# Mutating a nanobody against a BolA family regulator

Our target was a BolA family transcriptional regulator from Pseudomonadota, possibly a single domain of it: MTTGITAEALRARLAELLAPSQLEVIDESAAHAGHAGAAPGGGTHFRVRIASPRFAGLSPVARHRLVYDSLRDFLERGLHALAIETL

Our starting binder was this nanobody: QVQLQESGGGLVQAGGSLKLSCTASGLTSNIEDMGWFRQIARKKREFVASITLRDGRTNYLDSVKGRFIISRDDAKNTLYLQMNSLKPEDTAVYYCAANEFELVPGFLFEWRYWGQGTQVTVSS

The two are predicted to dock like this:
């Protein structure tokens, strides 16, 4: 039994740190399985769609970095790719 | 084109030390992190350590924390992994990697660039 990264874990972290007004986390790992250059293992590719009052005053790049930084420790668990859409 | 070349792998006895190097060329301002992954035979590739280029923050796999130290030399575009107190379970092919911010619909962070790997073998 191996615990991997789940959409639920990412959602909980983002809810805690960013208090989003809108949040959707989608596991896209199956769409990337077997592609040349893709890292092995499940739970590696996610899409986040998020709106947060914490984005006020931030540039688009700064908003994306805030989301990425909130999830950085998930690198230890195998997060390889993160698509971020700030709403 | 970003290219990464690892060196410094080899055979070492348990308890020993080894320092890996990764020489990078073609780095762009869109590269956010550099890091090390390893692959034990017939297992998935696992994250080992990373360093954020813009501010130097580091992250480590729990099992190597306190034993491995990631660092870089900006002037030489070289990433290092100092591996101390090595154990047989650290035996793996070690890969240098870099991720990138990609401005597409939304943003994408992806570990996109990989070296060819360097073998580290720790004997008991």
């Amino acid at each position: 039994m191996t615990t991997g990264i789940t959409a639920e874990a990412l959602r909980a972290r983002l809810a805690e740190l960013l208090a989003p007004s809108q949040l959707e986390v989608i596991d896209e790992s199956a769409a990337h399985a077997g592609h040349a250059g893709a890292a092995p293992g499940g739970g590696t590719h996610f899409r986040v769609r998020i709106a947060s009052p914490r984005f006020a005053g931030l540039s688009p790049v700064a908003r994306h970095r805030l989301v990425y930084d909130s999830l950085r420790d998930f690198l230890e668990r195998g997060l390889h790719a993160l698509a971020i859409e700030t709403l | 084109q970003v290219q990464l070349q690892e060196s410094g792998g080899g055979l070492v006895q348990a308890g020993g030390s080894l320092k890996l190097s990764c020489t990078a060329s073609g780095l762009t301002s869109n590269i956010e992190d550099m890091g090390w992954f390893r692959q034990i035979a017939r297992k998935k590739r696992e994250f080992v350590a990373s360093i954020t280029l813009r501010d130097g923050r580091t992250n480590y796999l729990d099992s190597v924390k306190g034993r491995f130290i990631i660092s870089r030399d900006d002037a030489k575009n070289t990433l290092y992994l100092q591996m101390n107190s090595l154990k047989p379970e650290d035996t793996a092919v070690y890969y240098c990697a870099a991720n990138e911010f990609e401005l597409v619909p939304g943003f994408l962070f992806e570990w996109r660039y990989w070296g060819q790997g360097t073998q580290v073998t720790v004997s008991s």

Residues are numbered sequentially along each chain, with no antibody scheme. All the structures and binding effects here were computed, and none was measured.

Let's begin with the site. The target offered a helical surface carrying V61, H64, Y68 and L75 among the charged R65, D69, R72 and E76. Beside it, H80 led into a strand running from A81 to I84. The nanobody's CDR3 lay along that strand, backbone to backbone, while CDR1 and CDR2 met the helical surface with mostly polar contacts.

Each step mutated the best binder so far, which I'll call the baseline, and was judged against it.

## Step 1: E32I/F107Y

In CDR1, E32 formed a salt bridge with target R65. In CDR3, F107 rested against target V61 and H64 and shared a backbone hydrogen bond with I84.

Once E32I/F107Y was made, the binder was predicted to grip more loosely than the baseline. It could not be placed reliably on the target, and this pair alone could not tell us which mutation was responsible.

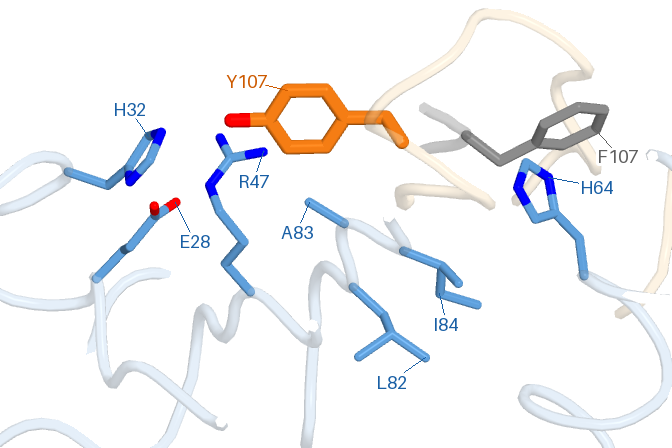
F107Y, with the old side chain gray, the new one orange, and target residues including H64, L82 and I84 blue. Here and below, any dashes link polar atoms that lie close in one sampled model; some don't hold up in repeat predictions, and the text doesn't count them.

## Step 2: N59Y/F101L

N59, in CDR2, hydrogen-bonded to the backbone of target R72, while F101, in CDR3, only grazed target R65.

As a result of N59Y/F101L, predicted affinity decreased. No dependable structure emerged. A rigid ring may have fitted poorly at position 59, but either mutation could have been responsible.

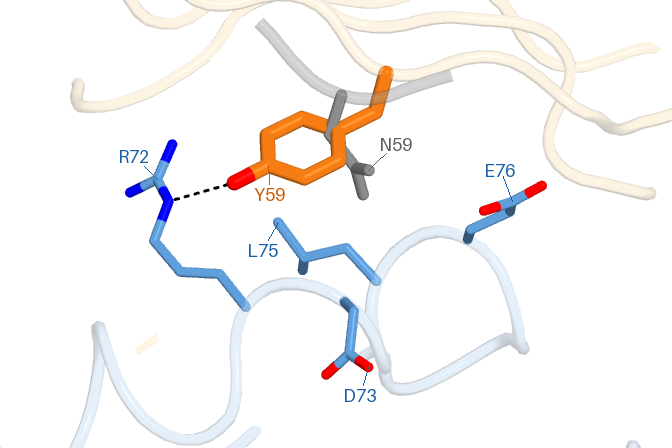
N59Y beside target R72, D73, L75 and E76.

## Step 3: F107Y

Here F107Y came alone, adding a hydroxyl to the ring that lay against target V61 and H64.

Once F107Y was in the sequence, computed affinity was lower. So the hydroxyl was enough to hurt in the starting background, although the binder's placement was too uncertain to show why.

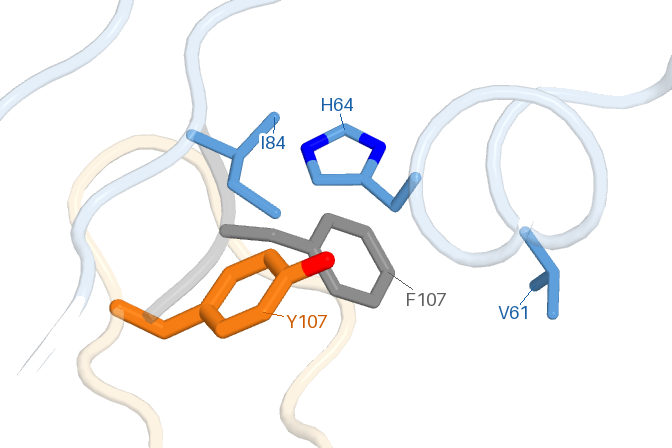
F107Y with target V61, H64 and I84.

## Step 4: R57Q/F109Y

R57, in CDR2, made a salt bridge with target D69 but also leaned on the like-charged R72. F109, in CDR3, touched target Y68 and I84 and paired its backbone with L82.

With R57Q/F109Y, the modelled complex stayed about as strong as before, and the baseline was kept. Y109 preserved the phenylalanine's contacts, Q57 gave up the salt bridge, and binder W111 lost its backbone bond to target H80. Perhaps removing the arginine's charge removed attraction and repulsion in similar measure.

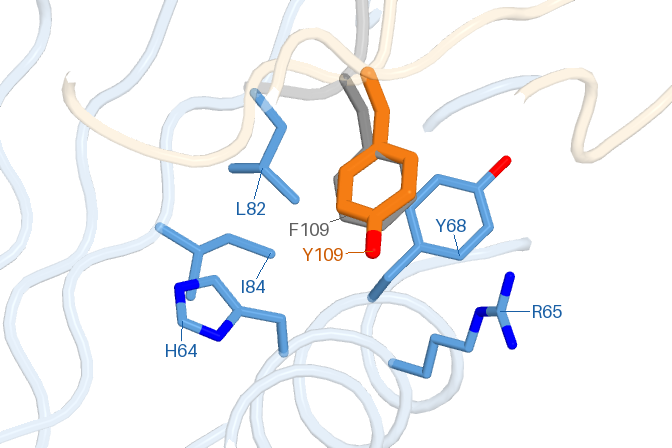
F109Y among target H64, R65, Y68, L82 and I84.

## Step 5: T52W/N59K

Both of these CDR2 residues hydrogen-bonded to target R72, with N59 reaching its backbone.

Our model estimated that T52W/N59K diminished binding, and it found no trustworthy arrangement for the complex. Tryptophan's bulk or lysine's positive charge could have been unwelcome beside that arginine, but we cannot separate the two.

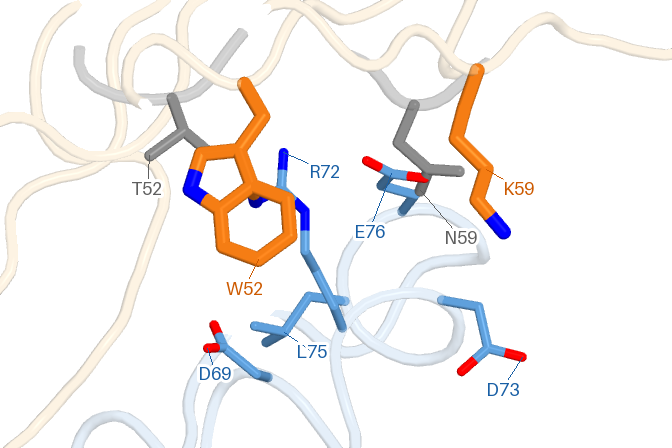
T52W/N59K near target D69, R72 and E76.

## Step 6: T58I/F107D

T58, in CDR2, had no lasting contact with the target, whereas F107 covered target V61 and H64.

When the binder was modified through T58I/F107D, its predicted affinity fell. The new contacts could not be established. My suspicion falls on putting a small, charged side chain where an aromatic ring had fitted, though T58I may have contributed.

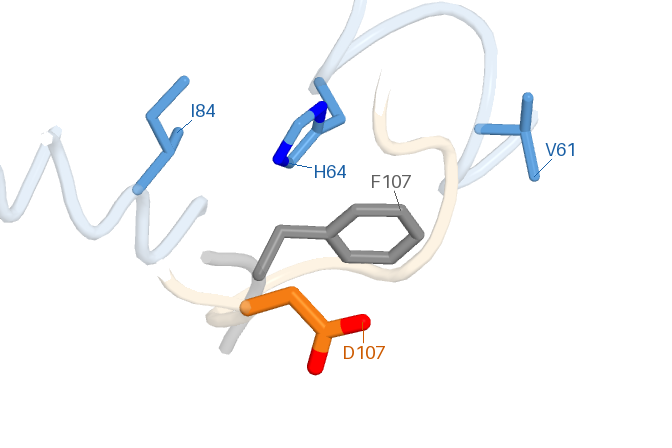
F107D with target V61, H64 and I84.

## Step 7: F101L/L108P

Within CDR3, F101 brushed target R65. L108 sat against target A83, between the two binder residues whose backbones paired with the target's strand.

Once F101L/L108P was made, the binder was expected to hold the target more loosely than the baseline did. Its position was uncertain. Proline restricts the backbone and may have distorted the pairing, but F101L was never tested alone.

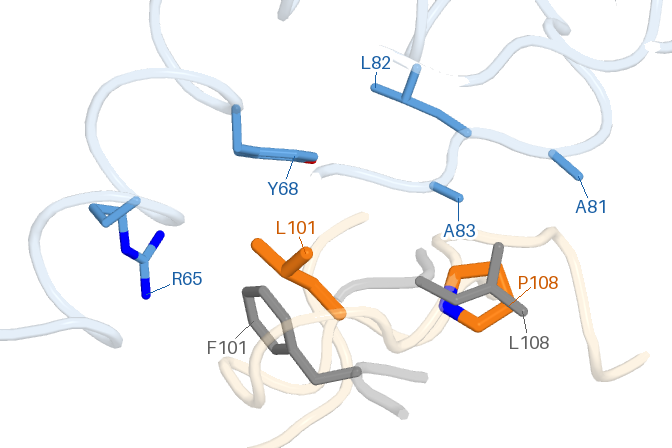
F101L/L108P with target R65, Y68 and A81 to A83.

## Step 8: N59R/F107W

Recall that N59 bonded to the backbone of target R72, and that F107 contacted target V61, H64 and I84.

After N59R/F107W, computed affinity roughly held, so the baseline stayed. R59 lay against target R72 despite their like charges, and W107 kept only target H64. Binder F101 and F109 gained packing against target Y68 and L82 respectively, while binder N99 lost its hydrogen bond to Y68. The gains plausibly offset the losses.

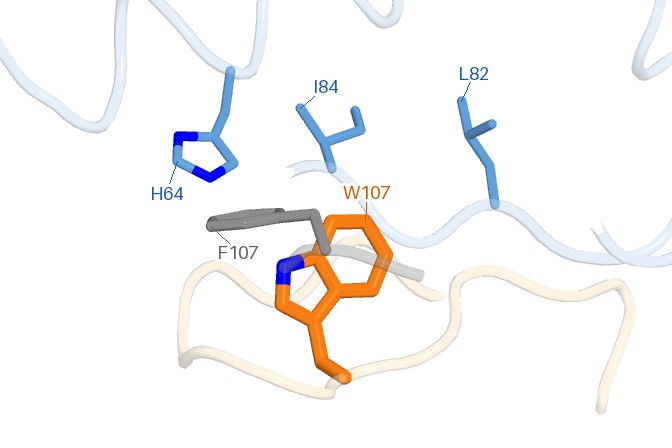
F107W near target H64, L82 and I84, with the old binder laid onto the new pose.

## Step 9: E32I

Now E32I came alone, replacing the salt-bridge partner of target R65 with a hydrocarbon side chain.

With E32I in the sequence, predicted affinity was lower, and the binder had no well-defined placement. The starting interface may have depended on that salt bridge.

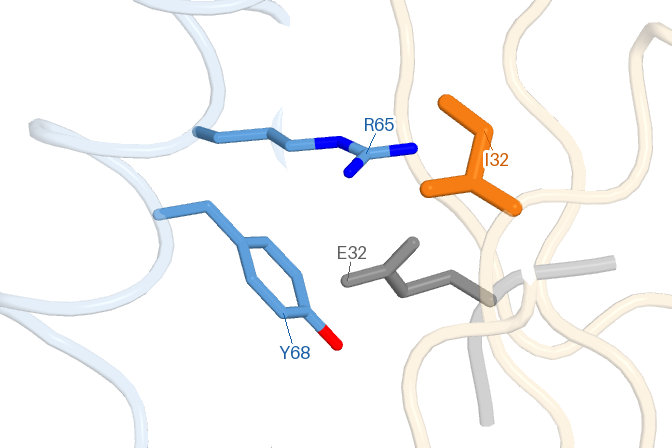
E32I beside target R65 and Y68.

## Step 10: D33V/R57K

D33, in CDR1, hydrogen-bonded to target Y68, and R57 bridged to target D69 while touching R72.

Following D33V/R57K, the complex was predicted to remain about as stable, and neither mutation was kept. V33 settled against target Y68, which also lost its hydrogen bond with binder N99. K57 stayed by target R72 but let go of D69. New salt bridges, from binder D55 to target R72 and from binder K65 to target E76, may have compensated.

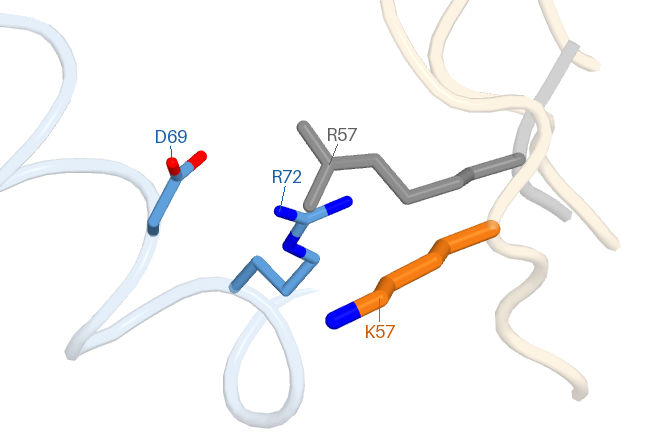
R57K with target D69 and R72.

## Step 11: N99I

N99, near the start of CDR3, offered target Y68 a hydrogen bond. Isoleucine is similar in size but nonpolar.

Our model estimated that N99I boosted binding, and this became the baseline. I99 nestled against target Y68 and L75, although binder D33 now lay near the like-charged target E76. Why the gain? An interface hydrogen bond largely replaces one made with water, so covering an aromatic ring and a leucine was probably worth more.

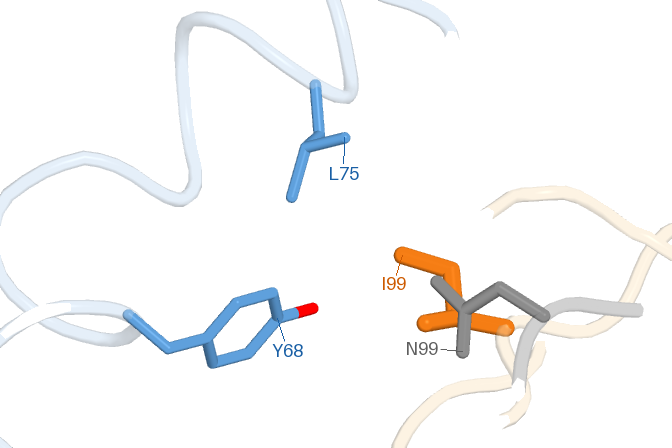
N99I with target Y68 and L75.

## Step 12: D33L/S50E

In this baseline, D33 touched target Y68 and R72, with a hydrogen bond to the first and a salt bridge to the second, and lay near E76. S50, in CDR2, hydrogen-bonded to that same glutamate.

Modified through D33L/S50E, the binder fell sharply in predicted affinity and could no longer be positioned reliably. Leucine could not make the aspartate's polar contacts, and E50 would have brought a negative charge toward target E76. Either could explain the loss.

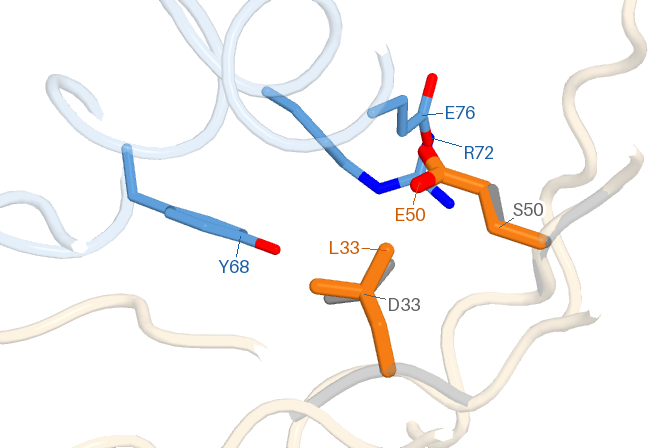
D33L/S50E near target Y68, R72 and E76, with the variant laid onto the earlier design's pose.

## Step 13: G106P/F107Y

G106, in CDR3, skimmed target I84 and E85. Next to it, F107 still met target V61 and H64 and bonded to the backbone of I84.

Once G106P/F107Y was made, the binder was predicted to grip more tightly than the baseline, and both mutations were carried forward. P106 lightly touched target R47, A83 and I84. Y107 left V61 but kept H64 and the backbone bond. Binder F101 and F109 now also reached target H64, and binder L108 reached target A81.

Remember that F107Y had hurt the starting design. Proline may have stiffened the loop into a shape that suited tyrosine, but N99I was also present by now, so we cannot credit proline alone.

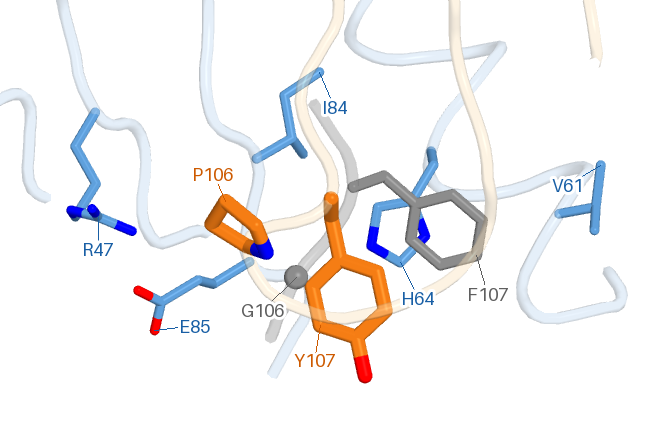
G106P/F107Y with target R47, V61, H64, I84 and E85.

## Step 14: E32I/E110M

E32 now lay against target R65 and Y68, bridging to R65 but sitting close to the like-charged D69. E110, in CDR3, touched target H80 and A81 and hydrogen-bonded to H80.

Once E32I/E110M was in the sequence, computed affinity was higher, and the pair joined the baseline. Both new side chains kept their predecessors' packing without the polar bonds. Binder W111 gained contact with target L75. Binder T52 lost its hydrogen bond to target R72, and binder R54 and L108 stopped packing against target R65 and A81 respectively.

Burying a glutamate means stripping away its water, and avoiding that cost may have helped. Since E32I alone had hurt earlier, either E110M outweighed it or the altered interface now suited it.

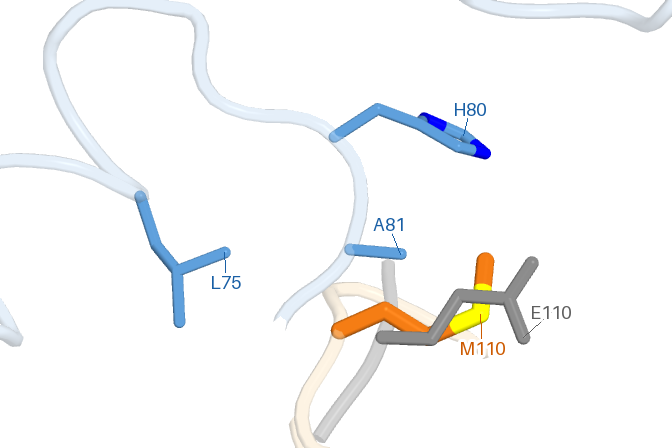
E110M beside target L75, H80 and A81.

## Step 15: R54D/I99L

R54, in CDR2, formed a salt bridge with target D69 while lying near the positive R65. I99 rested on target Y68.

Owing to R54D/I99L, the modelled complex weakened, and the pair was dropped. D54 made no persistent contact. L99 still touched target Y68, but binder I32 and D33 lost their hold on that ring. D33 now bridged to target R65, which also lay near binder R57. The charge reversal, the changed branching at position 99, or both may have shifted the loops.

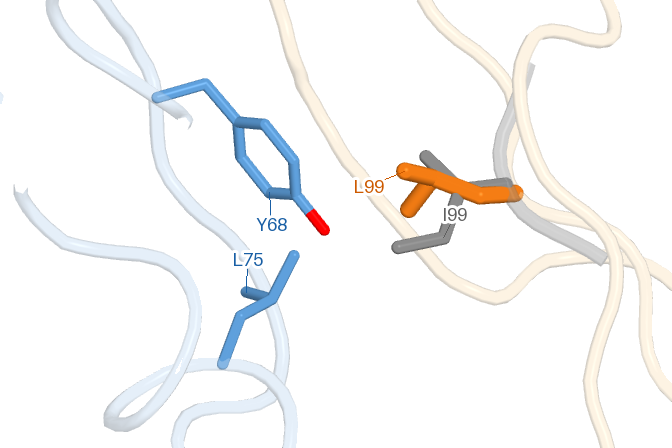
I99L with target Y68 and L75.

## Step 16: L103S

L103, in CDR3, sat against target P60, V61 and H64. Serine is smaller and polar.

Our model estimated that L103S greatly diminished binding, so the leucine stayed. S103 scarcely reached target V61. Binder F101 picked up contact with that valine, while binder W111 lost its packing against target L75. With only one mutation involved, the likely reason was the loss of hydrophobic cover over this patch.

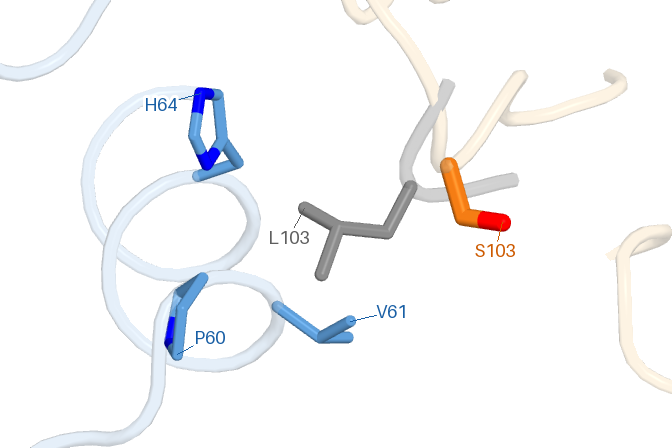
L103S with target P60, V61 and H64.

## Step 17: R57S/L103D

R57 still bridged to target D69 near R72, and L103 covered target P60, V61 and H64.

When the binder was changed through R57S/L103D, its predicted affinity fell steeply, and the baseline stood. S57 only brushed target R72, and D103 found no stable partner. Binder I32 lost target R65, and binder T52 traded packing for a hydrogen bond at target R72. New contacts from binder P106 and L108 to the target's strand did not make up the difference. Given step 16, losing the leucine was probably a major cause, though the lost salt bridge may have added to it.

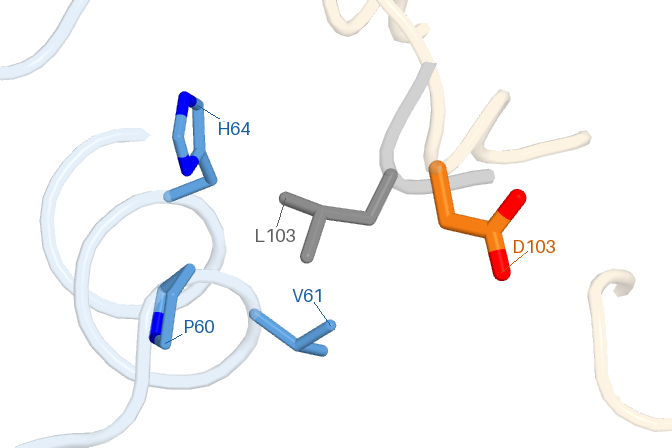
L103D with target P60, V61 and H64.

## The design carrying E32I/N99I/G106P/F107Y/E110M

The best design came from step 14: QVQLQESGGGLVQAGGSLKLSCTASGLTSNIIDMGWFRQIARKKREFVASITLRDGRTNYLDSVKGRFIISRDDAKNTLYLQMNSLKPEDTAVYYCAAIEFELVPPYLFMWRYWGQGTQVTVSS

It was predicted to bind far better than the start, and its interface was modelled with confidence.

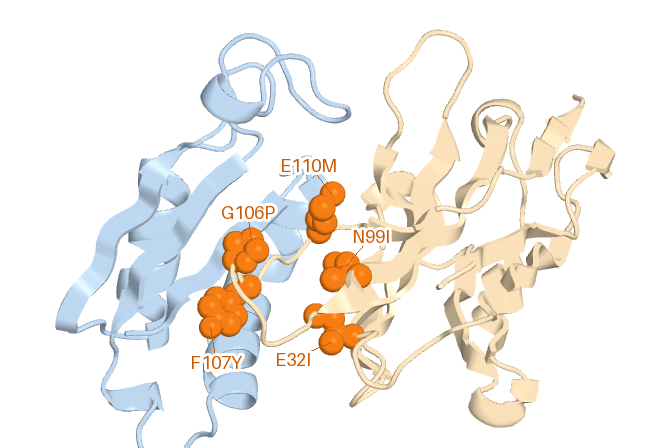
The whole final complex, with the target pale blue, the binder pale orange, and the side chains that differ from the start as orange spheres.

So what did this target want? The predictions favored a hydrophobic CDR3 spanning its helical surface and strand. The clearest evidence came from single mutations, which supported leucine at binder position 103, over target P60, V61 and H64, and isoleucine at 99, against target Y68. Aromatic residues at binder positions 107 and 109 met target H64 while their backbones paired with I84 and L82. The binder's P106/Y107 and I32/M110 were favored as pairs, and Y107 and I32 were each disfavored alone in the starting design.

Around target D69, R72 and E76, the predictions favored keeping polar partners: the binder's D33, the compact S50, T52 and N59, and arginine at 54. Position 57 seemed more tolerant.

They argued against a small polar or charged residue at binder position 103. More tentatively, because these mutations came in pairs, they also argued against an acid at 50, 54 or 107, a bulky ring at 52, and proline at 108, in the middle of the paired strand.